Shaping a minibinder for a DUF1857 family protein

This site on a DUF1857 family protein from Gammaproteobacteria poses a mixed chemical problem. Nonpolar side chains lie beside acidic groups and exposed loop backbone, so a binder must cover greasy surface without leaving polar atoms short of partners. All structures and binding outcomes here are computed, not measured.

Target sequence: MQFEHLVQVNDRTLVDLPVLDRLQLWEGLVCRAREPQYFVVGLERFEILVDDGDRLHRRLYLPGLVVEDEVVLKAPDSAHYSIKPSAEVAGGSLDMTIEEPEPGSLFVRFAYCTRYLQPLGDELPYDAFVKQAYIAMDVETIATIRDRFGASAASGS

Starting binder, a helical protein of 94 residues: QILDFNPLYDFFMSQNNEDFKKVVEAIKDIIENAEDSPEIREKLEDLIDELYELMVKEYAPDGDEEKLKAIKPLKFHARMEFFAVFRREQRERR

The predicted pose of the binder on its target:
């Protein structure tokens, strides 16, 4: 399955929504890679197995599941995640690309390539489960970045 | 409204087994009404585990390992979805 989702980061029609510049957004994407505890719901713990600055090898411990991935950071443009296949995980990839068609008009394009077995494809809506989870996670990723790196126009805290 | 047009919610509500409906309505109730706490997060986790067990009972009752491997990732996707919606609702109530 291949799936793309474009998330608008700044919306000037929303007075109370924190506005990010490109550097703040990029630092947020780096934070997602280096400090997944703020982004990955239910993460029990994690390990950075290798870190050479632009490339991370990570191990994530979730309830009943261990996931290993590699993250390639291309500052200030994109983060690429590659999930290592295992007995319990088919593997896949996620690419997060910052798009700025106009100054301050920031978007993140999330592009997924996922493989999974569909022996129950007639009985279970696999695409719906996977796509809804990705859509929700992408929106929450950007909201978390706004919370951690942005300034609220409505709040002094 | 919170889960309006949500495909996962609609899927579970469409099941003939009423236990799916009961569990997903309890999840919806938490998302709509509960204040975030360790106890509420644990309850939400338990309800999602219950949905998983219902899926196994319904779609892999014979314990076929290939079916179990296909169902297990859907538990994590449902979990990601429902917790994300819960966090969004907590943020929007502020």
């Amino acid at each position: 399955m291949q799936f793309e989702h474009l998330v608008q980061v700044n919306d000037r029609t929303l007075v109370d929504l924190p506005v990010l510049d490109r550097l703040q957004l990029w630092e947020g994407l780096v934070c997602r890679a280096r400090e997944p505890q703020y982004f990955v719901v239910g993460l029990e713990r994690f390990e950075i197995l290798v870190d050479d600055g632009d490339r991370l090898h990570r191990r994530l411990y979730l309830p009943g599941l261990v996931v290993e991935d590699e993250v390639v950071l291309k500052a200030p443009d994109s983060a690429h995640y590659s999930i290592k296949p295992s007995a319990e995980v088919a593997g896949g990839s996620l690419d997060m690309t910052i798009e700025e068609p106009e100054p301050g008009s920031l978007f993140v394009r999330f592009a997924y390539c996922t493989r999974y077995l569909q022996p129950l494809g007639d009985e279970l809506p696999y695409d719906a489960f996977v796509k809804q989870a990705y859509i929700a996670m992408d929106v929450e990723t950007i909201a978390t970045i706004r919370d951690r790196f942005g300034a609220s126009a409505a709040s002094g805290s | 409204q919170i889960l309006d047009f949500n495909p996962l919610y609609d899927f579970f509500m469409s099941q003939n087994n009423e236990d799916f409906k009961k569990v997903v309505e309890a999840i919806k109730d938490i998302i709509e009404n509960a204040e975030d706490s360790p106890e509420i997060r644990e309850k939400l986790e338990d309800l999602i585990d219950e949905l998983y067990e219902l899926m196994v009972k319904e779609y892999a009752p014979d314990g076929d390992e290939e079916k179990l491997k296909a169902i297990k990732p859907l538990k994590f996707h449902a979990r990601m979805e429902f917790f994300a919606v819960f966090r969004r609702e907590q943020r929007e109530r502020r």

Every replacement is made in the binder, and each variant is built on the running best, initially the starting design.

The first variant combines M55E in helix 3 with R91K in helix 4. M55 has no stable target contact, while R91 forms salt bridges with target E140 and D147. The predicted effect on binding is a large reduction. The variant cannot be placed reliably on the target, so contacts cannot show which replacement is responsible.

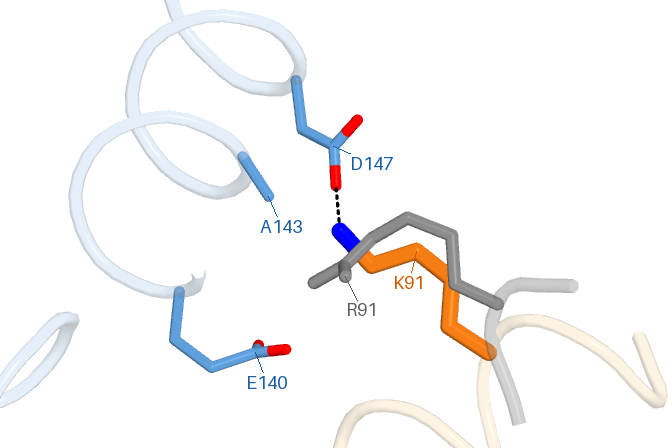
R91K is shown with the old side chain gray, the new one orange, and target E140, A143 and D147 blue. Each close-up shows one of several predicted models, with close polar atoms joined by dashes; the text follows the consensus of the predictions, so the two can differ.

Y59K replaces a helix 3 tyrosine resting against target E123 and L124, and K69F replaces a helix 4 lysine with no regular partner. The pair leaves the modelled hold on the target looser. K59 only grazes target E123, F69 only grazes target A87, and binder F12 loses target F129. Losing the tyrosine's broad packing surface is a plausible cause, though the replacements are not tested separately.

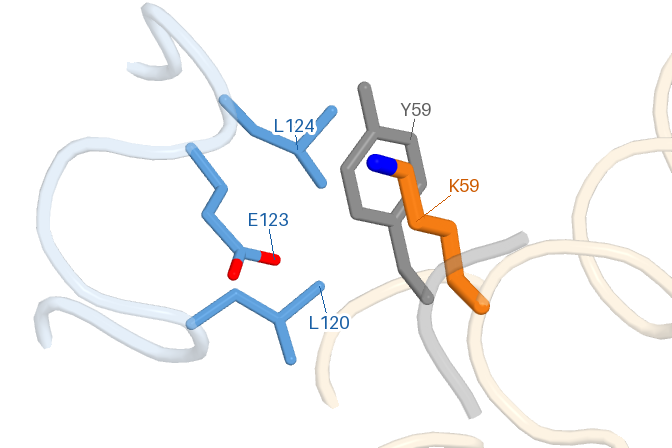
Y59K is shown with target L120, E123 and L124.

R91E, alone, reverses the charge of the arginine that pairs with target E140 and D147. The binder is predicted to end up binding worse. No dependable bound arrangement emerges, but repulsion between the new glutamate and the target's acids is a reasonable inference.

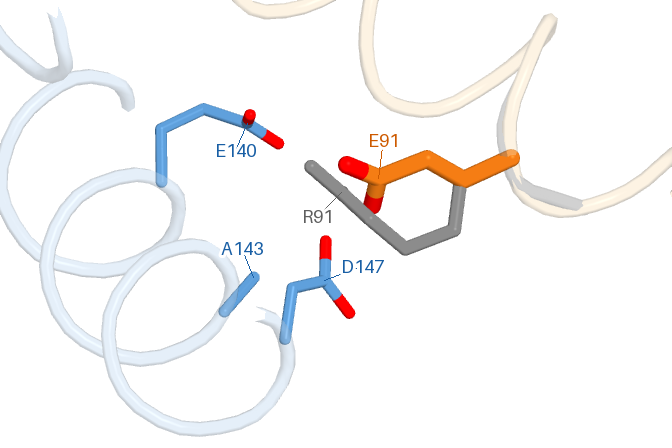
R91E is laid onto the earlier design's pose beside target E140, A143 and D147.

Y59M changes the tyrosine on target E123 and L124, while A84H enlarges a helix 4 alanine lying against target A136. The computed outcome for engagement is a large loss. The new contacts are too uncertain to read. Histidine may crowd a space suited to a methyl group, or methionine may stand in poorly for the aromatic ring.

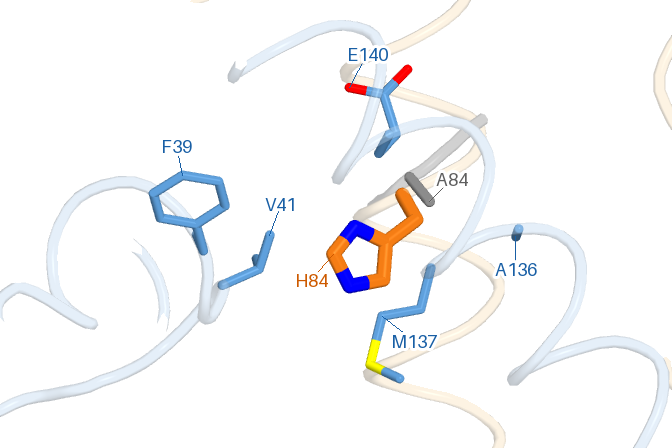
A84H is shown with target F39, V41, A136, M137 and E140.

P7V replaces a helix 1 proline that touches target Q132. With it applied, predicted binding is enhanced, and this variant becomes the running best. V7 keeps that contact and adds target A128 and F129, so its branched side chain probably covers the nonpolar patch more fully. Contacts also shift elsewhere, including a new backbone hydrogen bond from binder A70 to target Y126.

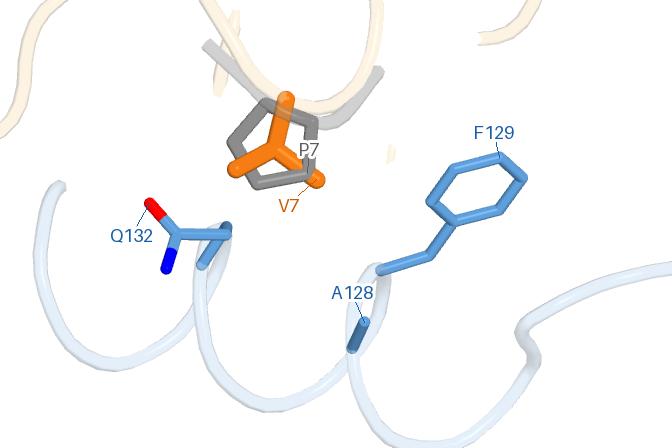
P7V is shown with target A128, F129 and Q132.

M80Q puts an amide in helix 4, where methionine leans on target M137. For modelled binding it is beneficial, and it is carried forward. Q80 still meets target M137, and it also packs against target V41 and hydrogen bonds to that residue's backbone. Glutamine seems to suit this boundary because it offers similar reach with a polar tip. Nearby, binder F76 moves from target L65 to L62.

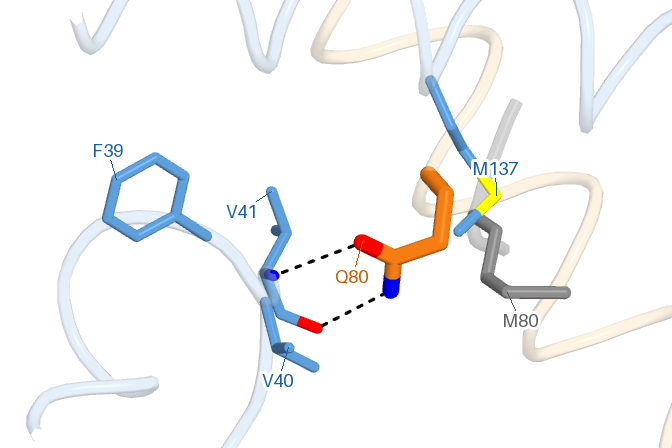
M80Q is shown with target F39, V40, V41 and M137.

R91E is tried on this updated background, again replacing the arginine bridged to target E140 and D147. Judged against the running best, its predicted effect is a large reduction in binding. E91 sits close to target D147, so like charges probably repel where opposite charges attracted. Binder V7 also loses target A128 and F129, suggesting that the disturbance spreads.

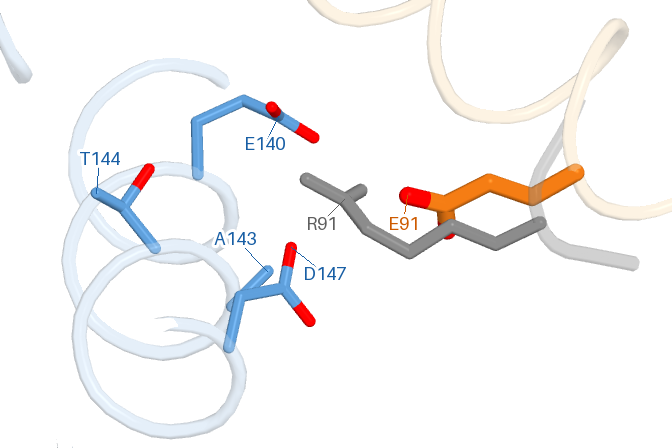
R91E is shown with target E140, A143, T144 and D147.

F12I changes a helix 1 ring that touches target F129, and K72G removes a helix 4 side chain that hydrogen bonds to the backbone of target G64. Together they leave the expected hold looser. Neither new residue keeps a consistent target contact. Both probably lack the reach, and glycine may also destabilize the helix, but their shares of the loss are unknown.

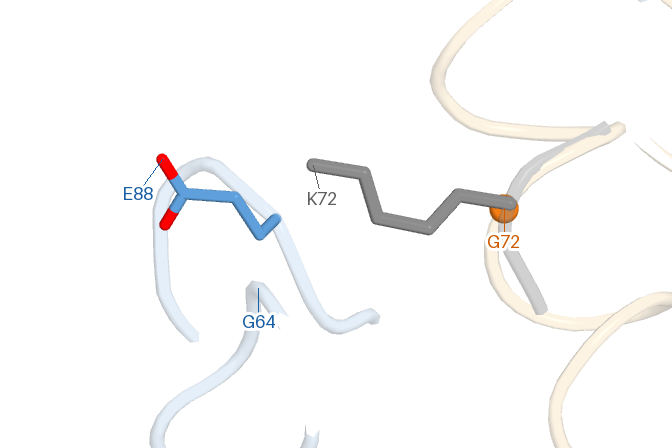
K72G is shown with target G64 and E88.

R91K, now by itself, keeps a positive charge at the position that pairs with target E140 and D147. The binder is predicted to end up binding far worse. K91 bridges only to target D147, and binder V7 loses target A128 and F129. Charge alone appears insufficient: arginine's longer side chain and broad guanidinium group may be needed to engage target E140 as well.

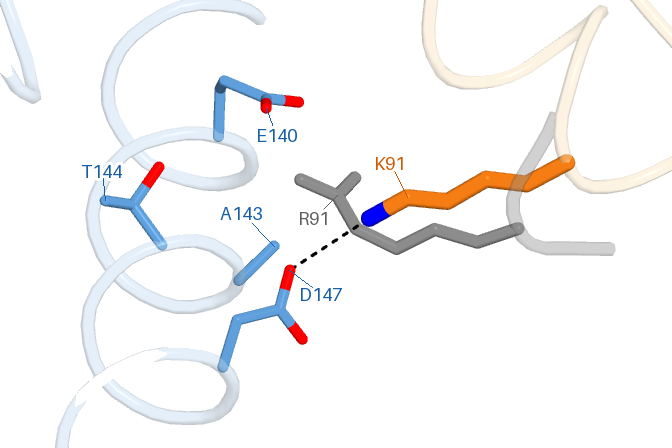
R91K is shown with target E140, A143, T144 and D147.

A78F and E81L both lie in helix 4. A78 makes no lasting contact, while E81 lies against target Q132, A133 and A136. The computed outcome is an improvement, and both join the running best. F78 reaches target F129, and L81 keeps target Q132 and A133. Added aromatic packing, removal of a charge from a largely nonpolar surface, or both could explain the gain. It comes even though binder R91 loses its bridge to target D147.

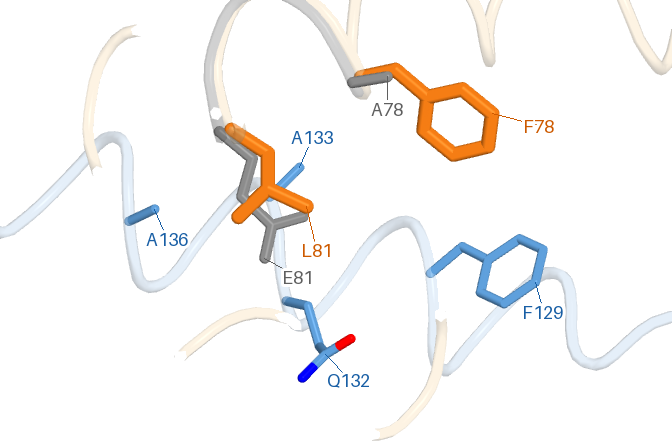
E81L and A78F are shown with target F129, Q132, A133 and A136.

D4T alters a loop residue whose backbone hydrogen bonds to target Q132, and R41E alters a helix 3 residue with no settled target contact. With both applied, predicted binding is roughly maintained, and the running best stands. T4 makes the same bond and E41 finds no partner, as might be expected when a contact uses the main chain or is absent altogether.

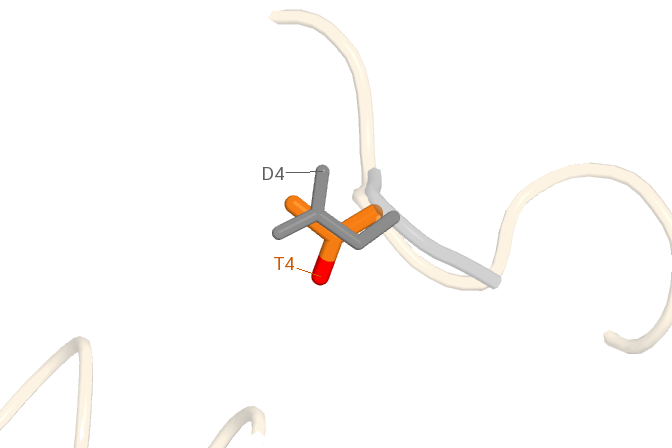
D4T is shown with no target residue near enough to draw.

P73I replaces a helix 4 proline that just brushes target Y126, and R88Q replaces an arginine in that helix with no persistent contact. For modelled binding the pair is beneficial, giving a new running best. I73 packs against target L65, while Q88 only skims target V139. Binder Q1 and L3 also gain contacts, with target H5 and V139 and with target I135 respectively. The new nonpolar packing may help, but neither replacement can be credited alone.

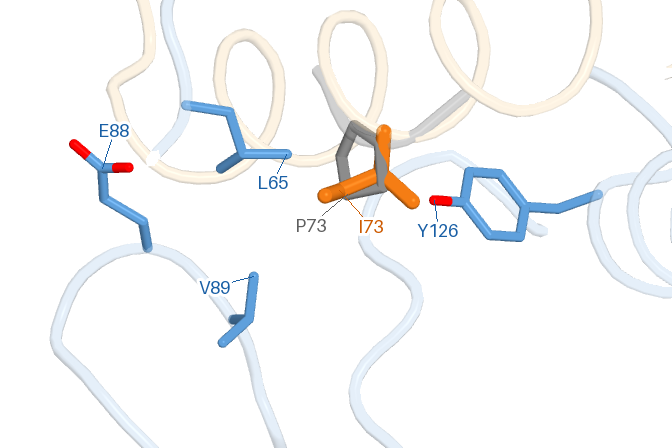
P73I is shown with target L65, E88, V89 and Y126.

H77Y enlarges a helix 4 ring that rests on target V130, A133 and Y134. Its predicted effect on binding is about neutral, and it is not kept. Y77 retains those neighbours and adds target M137, while binder F76 loses that same residue. One contact may simply be traded for another.

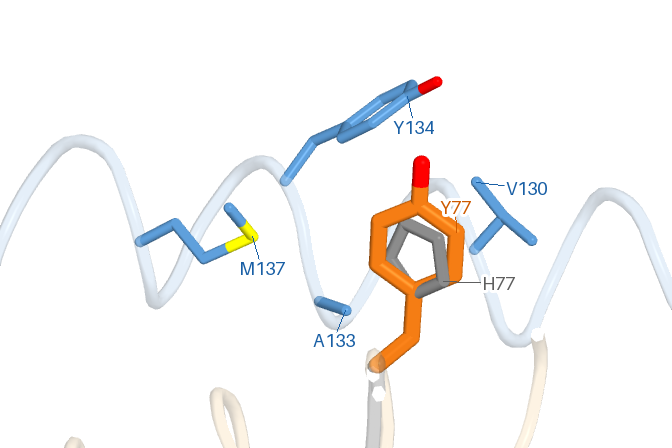
H77Y is shown with target V130, A133, Y134 and M137.

V7F enlarges the valine on target A128, F129 and Q132, and K67T shortens a helix 4 lysine lying along target P119 and L120. They leave the computed hold about as it was, and neither is adopted. F7 exchanges target Q132 for P125, and T67 keeps only target L120. Binder Y59 gains target L120, while binder D4 and L8 lose hydrogen bonds to target Q132, so gains and losses may cancel.

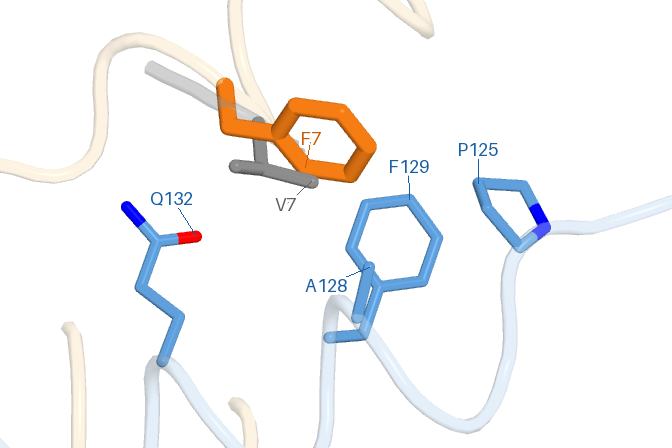
V7F is shown with target P125, A128, F129 and Q132.

N6S shortens a helix 1 residue in faint contact with target Q132, and E66D shortens a helix 4 residue against target P119. The binder is expected to bind about as well as before, and the running best is unchanged. Both contacts persist, suggesting that the extra length contributes little.

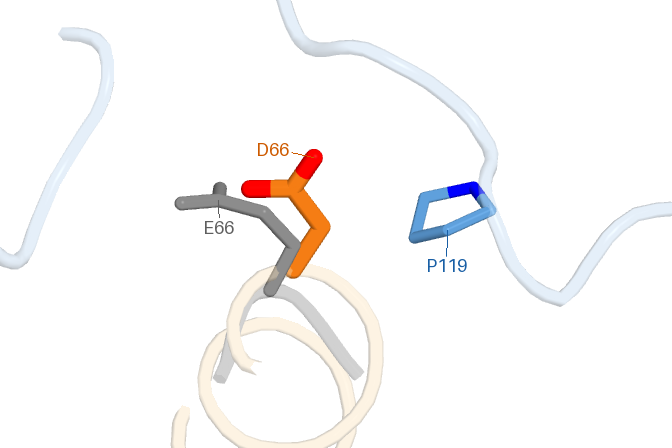
E66D is shown with target P119.

The best design overall carries P7V, P73I, A78F, M80Q, E81L and R88Q. It is predicted to bind far better than the start, with a confidently modelled interface.

Final sequence: QILDFNVLYDFFMSQNNEDFKKVVEAIKDIIENAEDSPEIREKLEDLIDELYELMVKEYAPDGDEEKLKAIKILKFHFRQLFFAVFRQEQRERR

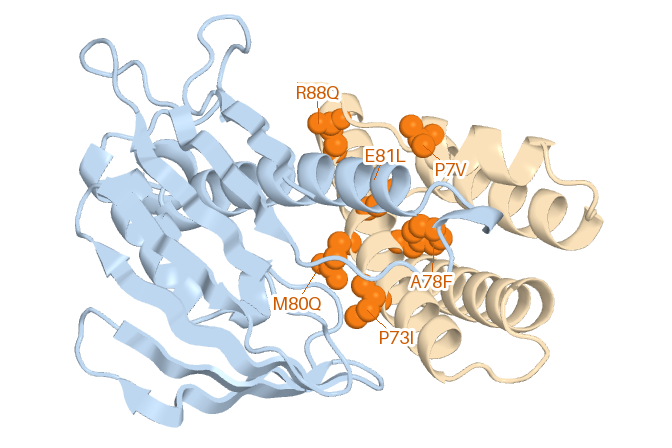
The whole final complex is shown with the target pale blue, the binder pale orange, and side chains that differ from the start as orange spheres.

For this target, the predictions favor nonpolar cover around target F129, supplied by binder V7, L8, F11, F12, L74 and F78. Valine is preferred to proline at binder position 7. Binder I73 and L81 extend the packing, although they, like F78, are supported only as members of pairs. Position 77 accepts histidine or tyrosine. At the polar edges, the predictions favor glutamine at binder position 80, bonding to the backbone of target V41, and arginine at 91, facing target E140 and D147 beside binder R87.

The predictions disfavor glutamate and even lysine at binder position 91. Less certainly, because the evidence comes from paired replacements, they favor keeping aromatic rings at 12 and 59, lysine at 72 and a small side chain at 84.